The target was a probable zinc-binding domain-containing protein from a Gemmatimonadota bacterium.

Target sequence (possibly a single domain): MYGEIPLLSREYTLPDGKTYEWYEPDPDYRPVLPEGAVRGDPSRQVYCSALHIPKYFYVDEERECVECGESFAFTGKEQQFWYEQLGFNLNSVAIRCPGCRALRRRASRYGRQIGMARKASAERPDDPTPYLELAEGLVRQFQNGSTGNLDEAIWAARQARKLWPGTPEPDFWEGLSHWMSDRRPEGRKCLSRFRSHPALVRRRYRGMSDEARGLLESED

Starting minibinder sequence: MIKLIKALIAMVQNNTGSNEALFEAVKQKIDQSNIKDEQKKILRKRVDSSAKKDDPEMLLITLQRILAELEELVKKSGGSDDNYIYYD

Structure prediction before any mutation:
Amino acid sequence: MYGEIPLLSREYTLPDGKTYEWYEPDPDYRPVLPEGAVRGDPSRQVYCSALHIPKYFYVDEERECVECGESFAFTGKEQQFWYEQLGFNLNSVAIRCPGCRALRRRASRYGRQIGMARKASAERPDDPTPYLELAEGLVRQFQNGSTGNLDEAIWAARQARKLWPGTPEPDFWEGLSHWMSDRRPEGRKCLSRFRSHPALVRRRYRGMSDEARGLLESED
Amino acid sequence: MIKLIKALIAMVQNNTGSNEALFEAVKQKIDQSNIKDEQKKILRKRVDSSAKKDDPEMLLITLQRILAELEELVKKSGGSDDNYIYYD
Repeated sequence: MYGEIPLLSREYTLPDGKTYEWYEPDPDYRPVLPEGAVRGDPSRQVYCSALHIPKYFYVDEERECVECGESFAFTGKEQQFWYEQLGFNLNSVAIRCPGCRALRRRASRYGRQIGMARKASAERPDDPTPYLELAEGLVRQFQNGSTGNLDEAIWAARQARKLWPGTPEPDFWEGLSHWMSDRRPEGRKCLSRFRSHPALVRRRYRGMSDEARGLLESED
Repeated sequence: MIKLIKALIAMVQNNTGSNEALFEAVKQKIDQSNIKDEQKKILRKRVDSSAKKDDPEMLLITLQRILAELEELVKKSGGSDDNYIYYD
């Protein structure tokens, strides 16, 4: 017994014929749940039975986000999903609110894009496409994590413009980079040039055009 | 935890003193570690089971099995997710 938790015991035989008993928390134990608790299923959890007690139920936990500092609930239903579906270690806990977690997931995706684009631009320096992908990745990484090399994004946008003068897209990425670097006059200039480009009638630019408009219409 | 278990295994394998002194030294090492109090209690209980039988080989087997389960746990719980902190 670990407190009120029953143990299972079984006998094991080693290759040399020596035997020993082993005990672990009973995965089929069903305690009476506290009010509002979500029942746990130890058979679906990832834990060390020799050292850990499985979670027989989950209760909401109030936590503070390490990124934004706001309070959030790590709910019993979310815990069930984490430990029983995603297979997270039972010794882990949520440290970021759902919003900041979503931002970090997007930023991680853009990190892969940045790495691939750097490699491709080194291998094909006369191809504008890797430079556009690099600028996009760096800008979006910064937007989702407030970290990243916006000067490199500007450099990449300018390389793409040099190689492909007729495309409006470099002005979008350079403009966003200036905007996020607190250089609003430069950012406004680039984004306005982007929005006035004849090619913006194409569907591929509709999202970028809407985003640029939203920034240009914002105060300051 | 894995580092602690490896250290305990080494203590048992390299013991040149009495069994009683070994079991007490192992418990002290557990108590001085930075693992959760719950895990200290469970691990000490397993050491006590071997101590009652005066059987350091049983303790070694126990610790080696714990290490194997922990190493398997690391493989299963997998990748680095930046959204949580792992507590030892």

All structures were computed, and every effect reported here rests on a model's assessment of the interface rather than on measurement.

## Mutant 1: Glu57→Phe/Glu69→Arg

The binder substitutions Glu57→Phe/Glu69→Arg caused a large decrease in predicted affinity relative to the starting design. Both sites lay in helix 4, where Glu57 had formed a salt bridge with target Lys18, and Glu69 had hydrogen-bonded to target Ser49 and the Ala50 backbone. Removing both carboxylates may have disrupted these polar links, but the mutant could not be docked reliably and neither substitution could be singled out.

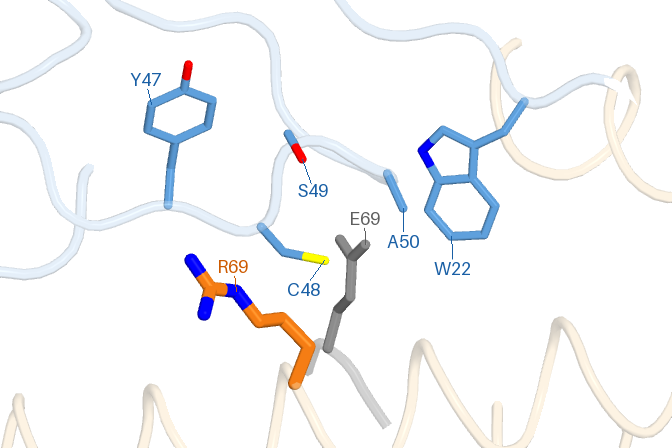
Glu69→Arg near target Trp22, Tyr47, Cys48, Ser49 and Ala50, with the old side chain in gray, the new one in orange and target residues in blue. Only one of the repeated predictions is pictured each time, with dashes for its possible hydrogen bonds; the discussion ignores those that don't recur across predictions.

## Mutant 2: Glu38→Arg/Asp81→Glu

Glu38→Arg/Asp81→Glu was expected to hurt binding. In helix 3, Arg38 lay against target Ile53 as the glutamate had. In the C-terminal tail, Asp81 had only grazed target Phe88, and Glu81 had no stable partner. Binder Ile85 gained contact with target Ser92, but binder Ile42 and Met58 lost target Ile53 and Tyr20, respectively. These indirect losses of hydrophobic packing may have accounted for the decline.

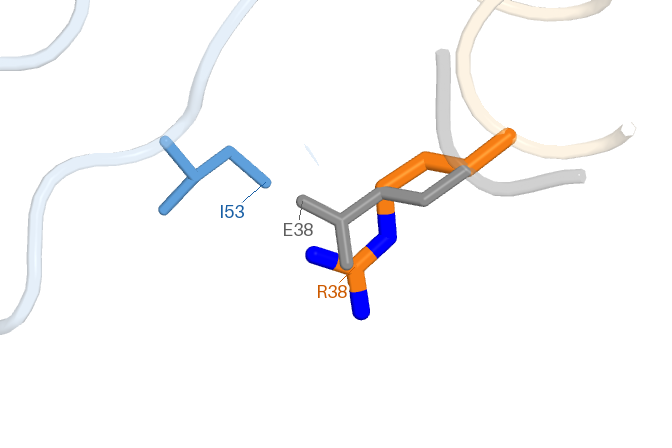
Glu38→Arg beside target Ile53.

## Mutant 3: Arg65→Leu/Ile85→Leu

The Arg65→Leu/Ile85→Leu mutant was predicted to bind far worse and had no dependable docked position. Arg65, in helix 4, had hydrogen-bonded to target Tyr12 and Tyr20 while resting on Tyr12 and Trp22. Ile85, in the tail, had paired its backbone with target Val93 and contacted Ile95. Leucine can preserve a backbone bond but cannot replace a guanidinium group, so position 65 was the likelier cause, although this pair did not isolate it.

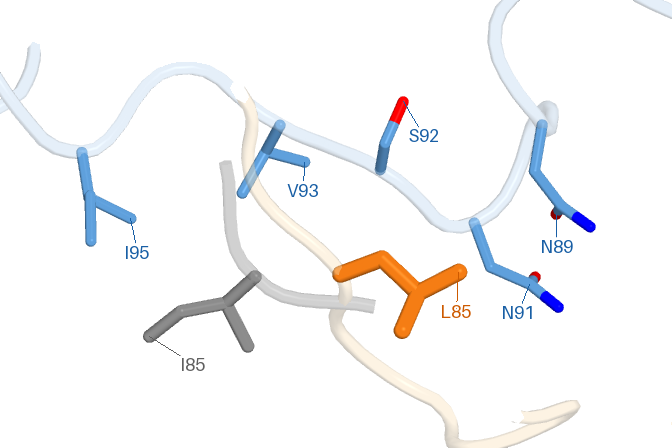
Ile85→Leu among target Asn89, Asn91, Ser92, Val93 and Ile95.

## Mutant 4: Lys41→Arg

With Lys41→Arg alone, predicted affinity decreased. Neither side chain at this helix 3 position held a persistent target contact. Nearby, binder Lys45 gained target Leu7, but both Lys45 and Ile42 lost target Tyr2, and binder Thr62 lost target Trp22. The cost may have come from a shift in how the helices sat, since no direct contact explained it.

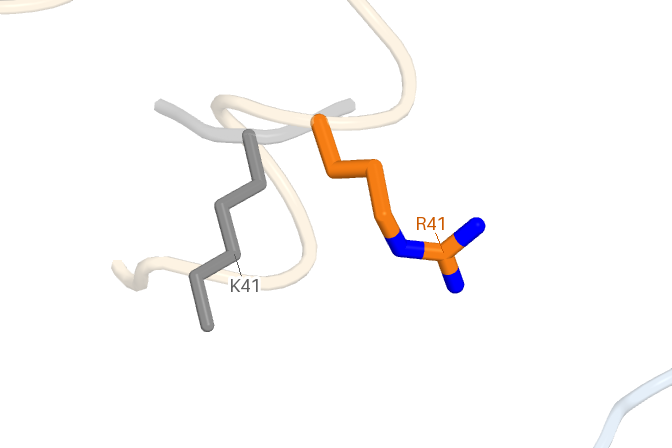
Lys41→Arg, with no target residue near enough to be drawn.

## Mutant 5: Glu57→Arg/Leu73→Glu

Glu57→Arg/Leu73→Glu, both in helix 4, was expected to hurt severely. Glu57 had paired with target Lys18, and Leu73 had been seated on target Val46, Tyr47 and Asn89. No trustworthy complex was obtained. Placing a positive charge opposite a lysine and a carboxylate on a largely nonpolar patch were both plausible causes. The starting sequence remained the working design.

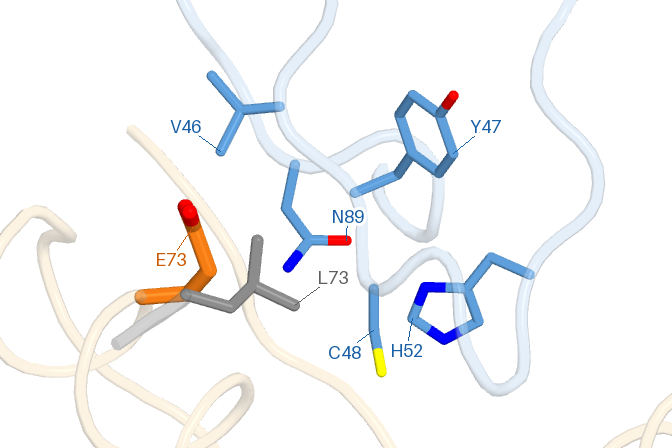
Leu73→Glu, overlaid on the earlier design's pose, near target Val46, Tyr47, Cys48, His52 and Asn89.

## Mutant 6: Tyr84→Lys/Tyr87→Gln

Predicted affinity was essentially unchanged by Tyr84→Lys/Tyr87→Gln, which was not retained. Tyr84 had contacted target Trp82, Phe88 and Ser92, whereas Lys84 paired its backbone with target Val93 and touched Ile95, the role previously held by binder Ile85. Gln87 lost the tyrosine's contact with target Val93, which passed to binder Tyr86. The tail appeared to slide into another register, suggesting that neither aromatic ring was essential.

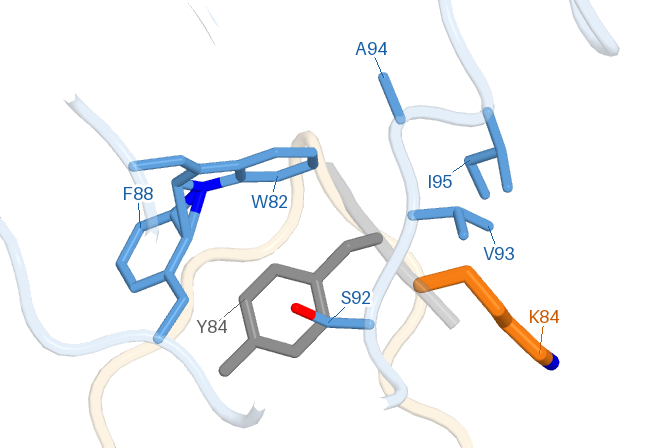
Tyr84→Lys with target Trp82, Phe88, Ser92, Val93 and Ile95.

## Mutant 7: Arg46→His

Arg46→His, in helix 3, was predicted to bind better and became the working design. Histidine kept the arginine's packing on target Trp22, Tyr23 and Ala50 and its hydrogen bond to the Tyr23 backbone, giving up the bond to the Ala50 backbone. Binder Ile42 moved from target Tyr2, Leu51 and Ile53 to Leu7, Pro25 and Ala50. The compact ring may have let the helix settle more favorably against the target strand.

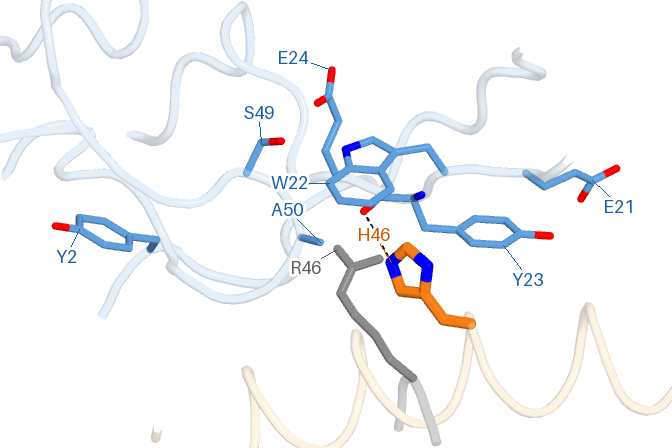
Arg46→His beside target Trp22, Tyr23, Ala50 and neighboring residues.

## Mutant 8: Ile66→Trp

Ile66→Trp lowered predicted affinity. In helix 4, Ile66 had fitted against target Trp22, Ala50 and Leu51, but the larger tryptophan kept only the last two. Binder Ser49 also lost its hydrogen bond to target Glu21 and its contact with Tyr23. New polar links, including one from binder Asp55 to target Lys18, did not compensate. The indole was probably too bulky for this site.

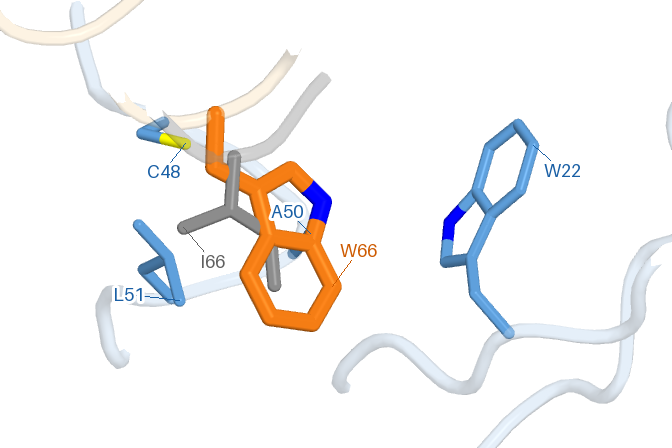
Ile66→Trp among target Trp22, Cys48, Ala50 and Leu51.

## Mutant 9: Ile61→Ser/Leu70→Met

The helix 4 pair Ile61→Ser/Leu70→Met was expected to hurt. Ile61 had covered target Leu14 and Tyr20, which serine scarcely reached. Met70 preserved the leucine's contacts with target Cys48 and Leu51 and added His52, while binder Thr62 lost target Trp22. Reduced hydrophobic coverage at position 61 was the more apparent explanation, but it was not tested alone.

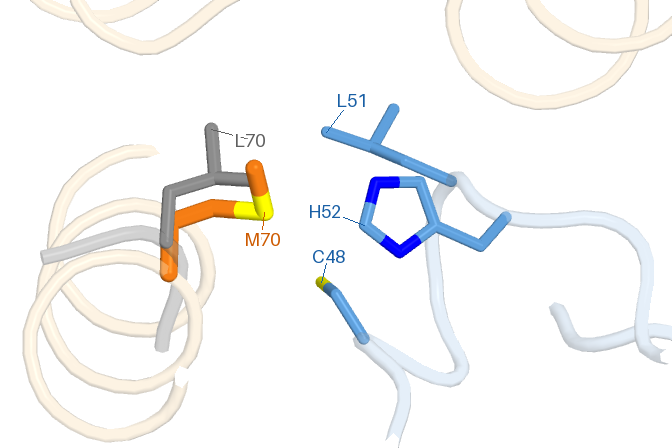
Leu70→Met against target Cys48, Leu51 and His52.

## Mutant 10: Asp55→Asn/Tyr84→Lys

Asp55→Asn/Tyr84→Lys was expected neither to help nor to hurt, and it was not kept. Loop position 55 lacked a stable target partner with either side chain. Lys84 lost the tyrosine's contacts with target Trp82, Phe88 and Ser92, and binder Asp82 and Asn83 released target Arg96, Arg101 and Arg104. Binder Thr62 gained a hydrogen bond to the target Glu21 backbone. Tolerance of these losses suggested that this part of the tail contributed little.

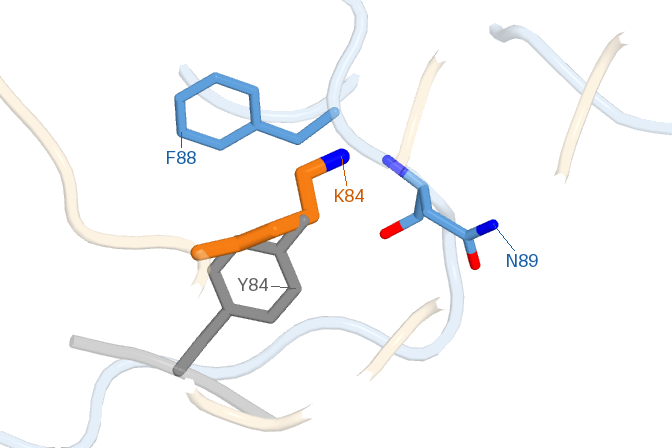
Tyr84→Lys near target Phe88 and Asn89, with the old binder overlaid on the new pose.

## Mutant 11: Ile85→Leu

On its own, Ile85→Leu was predicted to bind about as well as the working design and was not adopted. Leucine maintained the backbone hydrogen bond to target Val93 and added contacts with Asn89 and Ser92. Elsewhere, a salt bridge formed between binder Lys41 and target Glu4 as that between binder Glu57 and target Lys18 disappeared. Although the background differed, this result pointed further toward Arg65→Leu as the liability in mutant 3.

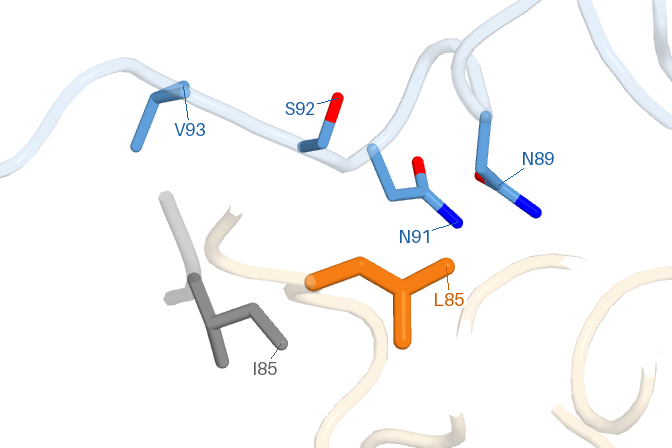
Ile85→Leu beside target Asn89, Asn91, Ser92 and Val93.

## Mutant 12: Lys41→Arg/Glu69→Arg

Predicted affinity increased with Lys41→Arg/Glu69→Arg, and both substitutions were carried forward. Lys41 had lacked a stable partner, whereas Arg41 hydrogen-bonded to the target Ile5 backbone and lay along Leu7. Glu69, which by then only rested on target Trp22, gave way to an arginine that bonded to the Tyr47 backbone and contacted Cys48. Long hydrogen-bond donors suit exposed backbone carbonyls, which may explain the gain.

Each substitution had previously appeared in a mutant predicted to bind worse, Lys41→Arg by itself. Their value therefore seemed to depend on context, perhaps on each other or on binder His46.

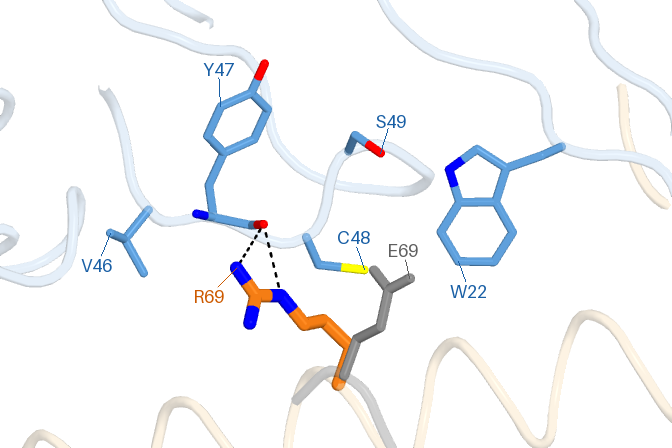
Glu69→Arg with target Trp22, Val46, Tyr47, Cys48 and Ser49.

## Mutant 13: Glu38→Asp/Gln39→Leu

A steep decrease in predicted affinity followed Glu38→Asp/Gln39→Leu in helix 3. Asp38 kept target Ile53 and added Ile5, and Leu39 extended the glutamine's contact with target Leu51 to His52 and Ile53. Binder Ile42 and His46 both lost target Ala50, and binder Lys53 lost its salt bridge to target Glu11. With packing gained at both substituted sites, the contacts did not explain the size of the drop.

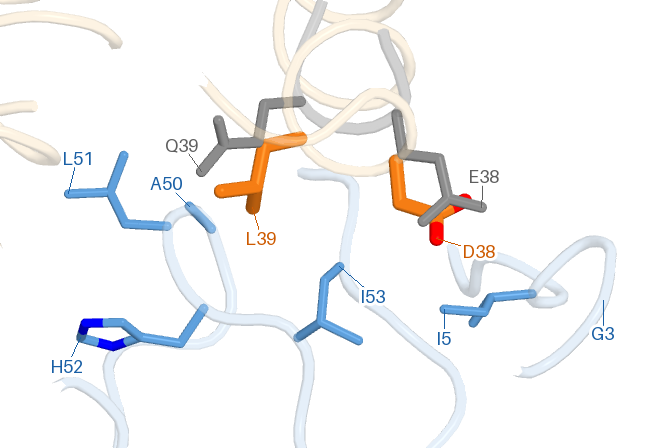
Glu38→Asp/Gln39→Leu near target Ile5, Ala50, Leu51, His52 and Ile53.

## Mutant 14: Lys53→Arg

Lys53→Arg made no appreciable difference to predicted affinity, so the lysine stayed. Both side chains at this helix 3 position formed salt bridges with target Glu11 and Glu21. Either positively charged group appeared adequate for this acidic pair.

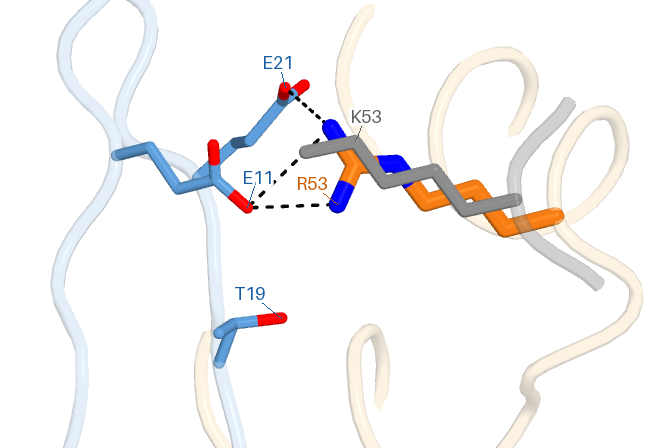
Lys53→Arg beside target Glu11, Thr19 and Glu21.

## Mutant 15: Arg65→Leu/Tyr86→Phe

The Arg65→Leu/Tyr86→Phe mutant was predicted to bind worse. Leu65 retained packing on target Tyr20 and Trp22 but could not make the arginine's hydrogen bond to Tyr20. In the tail, position 86 shifted from target Asn89 and Asn91 to Val93. Together with mutant 3, this suggested that the polar tip of Arg65 mattered, though its replacement was never examined alone.

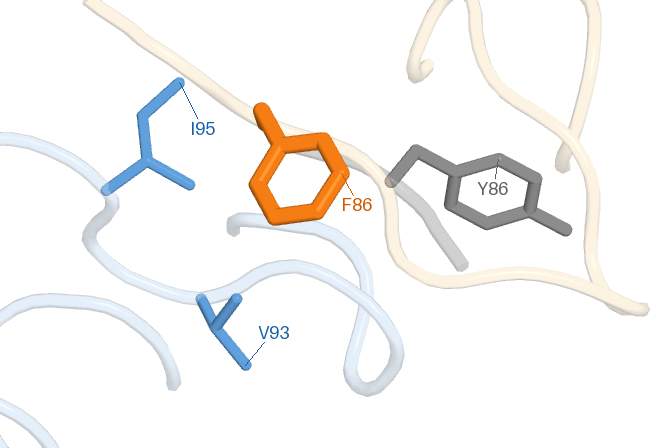
Tyr86→Phe near target Val93 and Ile95, with the old binder overlaid on the new pose.

## Mutant 16: Met58→Leu/Tyr86→Val

Met58→Leu/Tyr86→Val left predicted affinity at about the same level and was set aside. In helix 4, Leu58 stayed on target Tyr20 while exchanging Glu21 for Lys18. Val86 kept target Asn89 and Asn91 and added Ser92. Binder Lys53 traded its salt bridges for hydrogen bonds to target Thr19, and binder Asp55 paired with target Lys18. These arrangements appeared interchangeable, and position 86 seemed not to require a ring or hydroxyl.

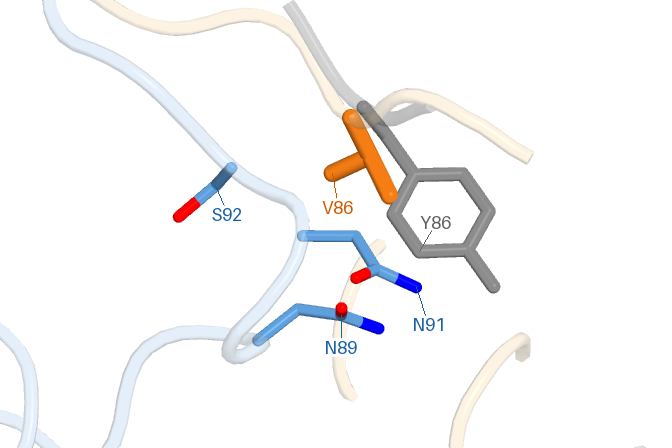
Tyr86→Val against target Asn89, Asn91 and Ser92.

## Mutant 17: Asp37→Pro/Leu73→Phe

Asp37→Pro/Leu73→Phe was expected to help, and both substitutions entered the working design. Leu73 had touched target Tyr47 and Cys48, and phenylalanine extended this coverage to Val46 and His52. Binder Met1 also gained target His52, and binder Gln39 bonded to the target Leu51 backbone. Position 37 had no stable target contact before or after, although proline may have steadied the beginning of helix 3. Fuller packing by the ring was a plausible but unisolated cause.

Binder Ile42 and His46 lost target Ala50 here too, and His46 lost its bond to the target Tyr23 backbone, so those contacts were apparently dispensable.

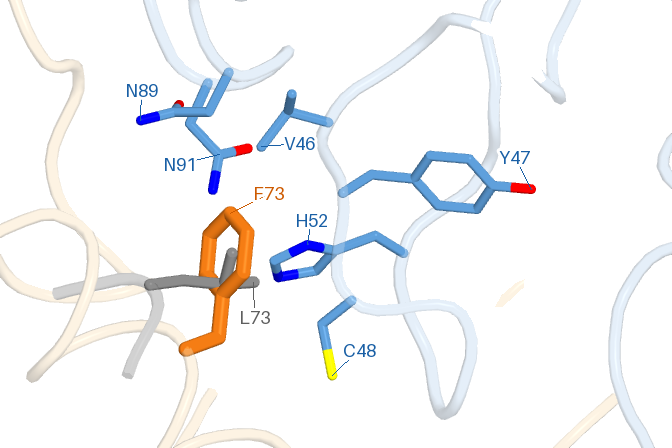
Leu73→Phe among target Val46, Tyr47, Cys48, His52, Asn89 and Asn91.

## Final design and target preferences

Mutant 17 was the best design overall. It carried Asp37→Pro/Lys41→Arg/Arg46→His/Glu69→Arg/Leu73→Phe, had a confidently modelled interface, and was predicted to bind far better than the starting design.

Final sequence: MIKLIKALIAMVQNNTGSNEALFEAVKQKIDQSNIKPEQKRILRKHVDSSAKKDDPEMLLITLQRILARLEEFVKKSGGSDDNYIYYD

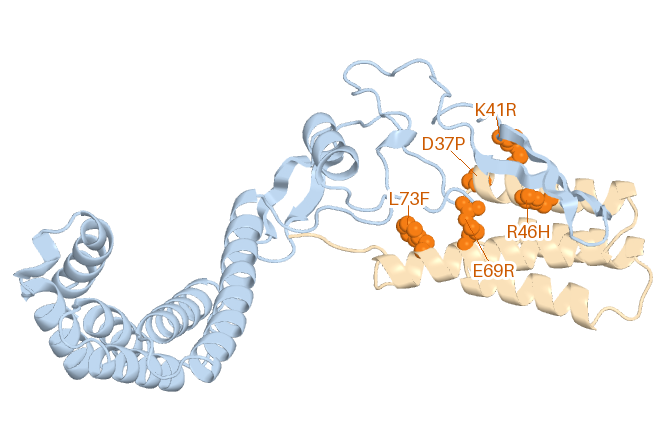
The final complex, with the target in pale blue, the binder in pale orange and side chains that differ from the start as orange spheres.

The predictions favored an interface carried by binder helices 3 and 4. Against the target strands, they favored a compact His46 on Trp22 and Tyr23, hydrophobic side chains at binder positions 58 and 61 over target Tyr20 and Leu14, and a modestly sized Ile66 on target Trp22. Binder Arg65 supplied both packing and hydrogen bonds to this aromatic surface, and position 53 accepted lysine or arginine.

On the target loop from Val46 to Ile53, the predictions favored nonpolar coverage by binder Ile42, Leu43, Leu70 and Phe73. Binder Arg41 and Arg69 were favored as a pair in the His46 background. In the final model, Arg41 bonded to the target Ile5 backbone, and Arg69 engaged target Glu24 and Ser49. The tail tolerated several substitutions and ended with only binder Ile85 on target Ser92, so it appeared secondary.

The predictions disfavored tryptophan at binder position 66 and Arg41 added alone to the starting sequence. With less certainty, because the substitutions came in pairs, they also argued against leucine at 65, serine at 61, glutamate at 73, phenylalanine or arginine at 57, and the tested replacements of Glu38 and Gln39.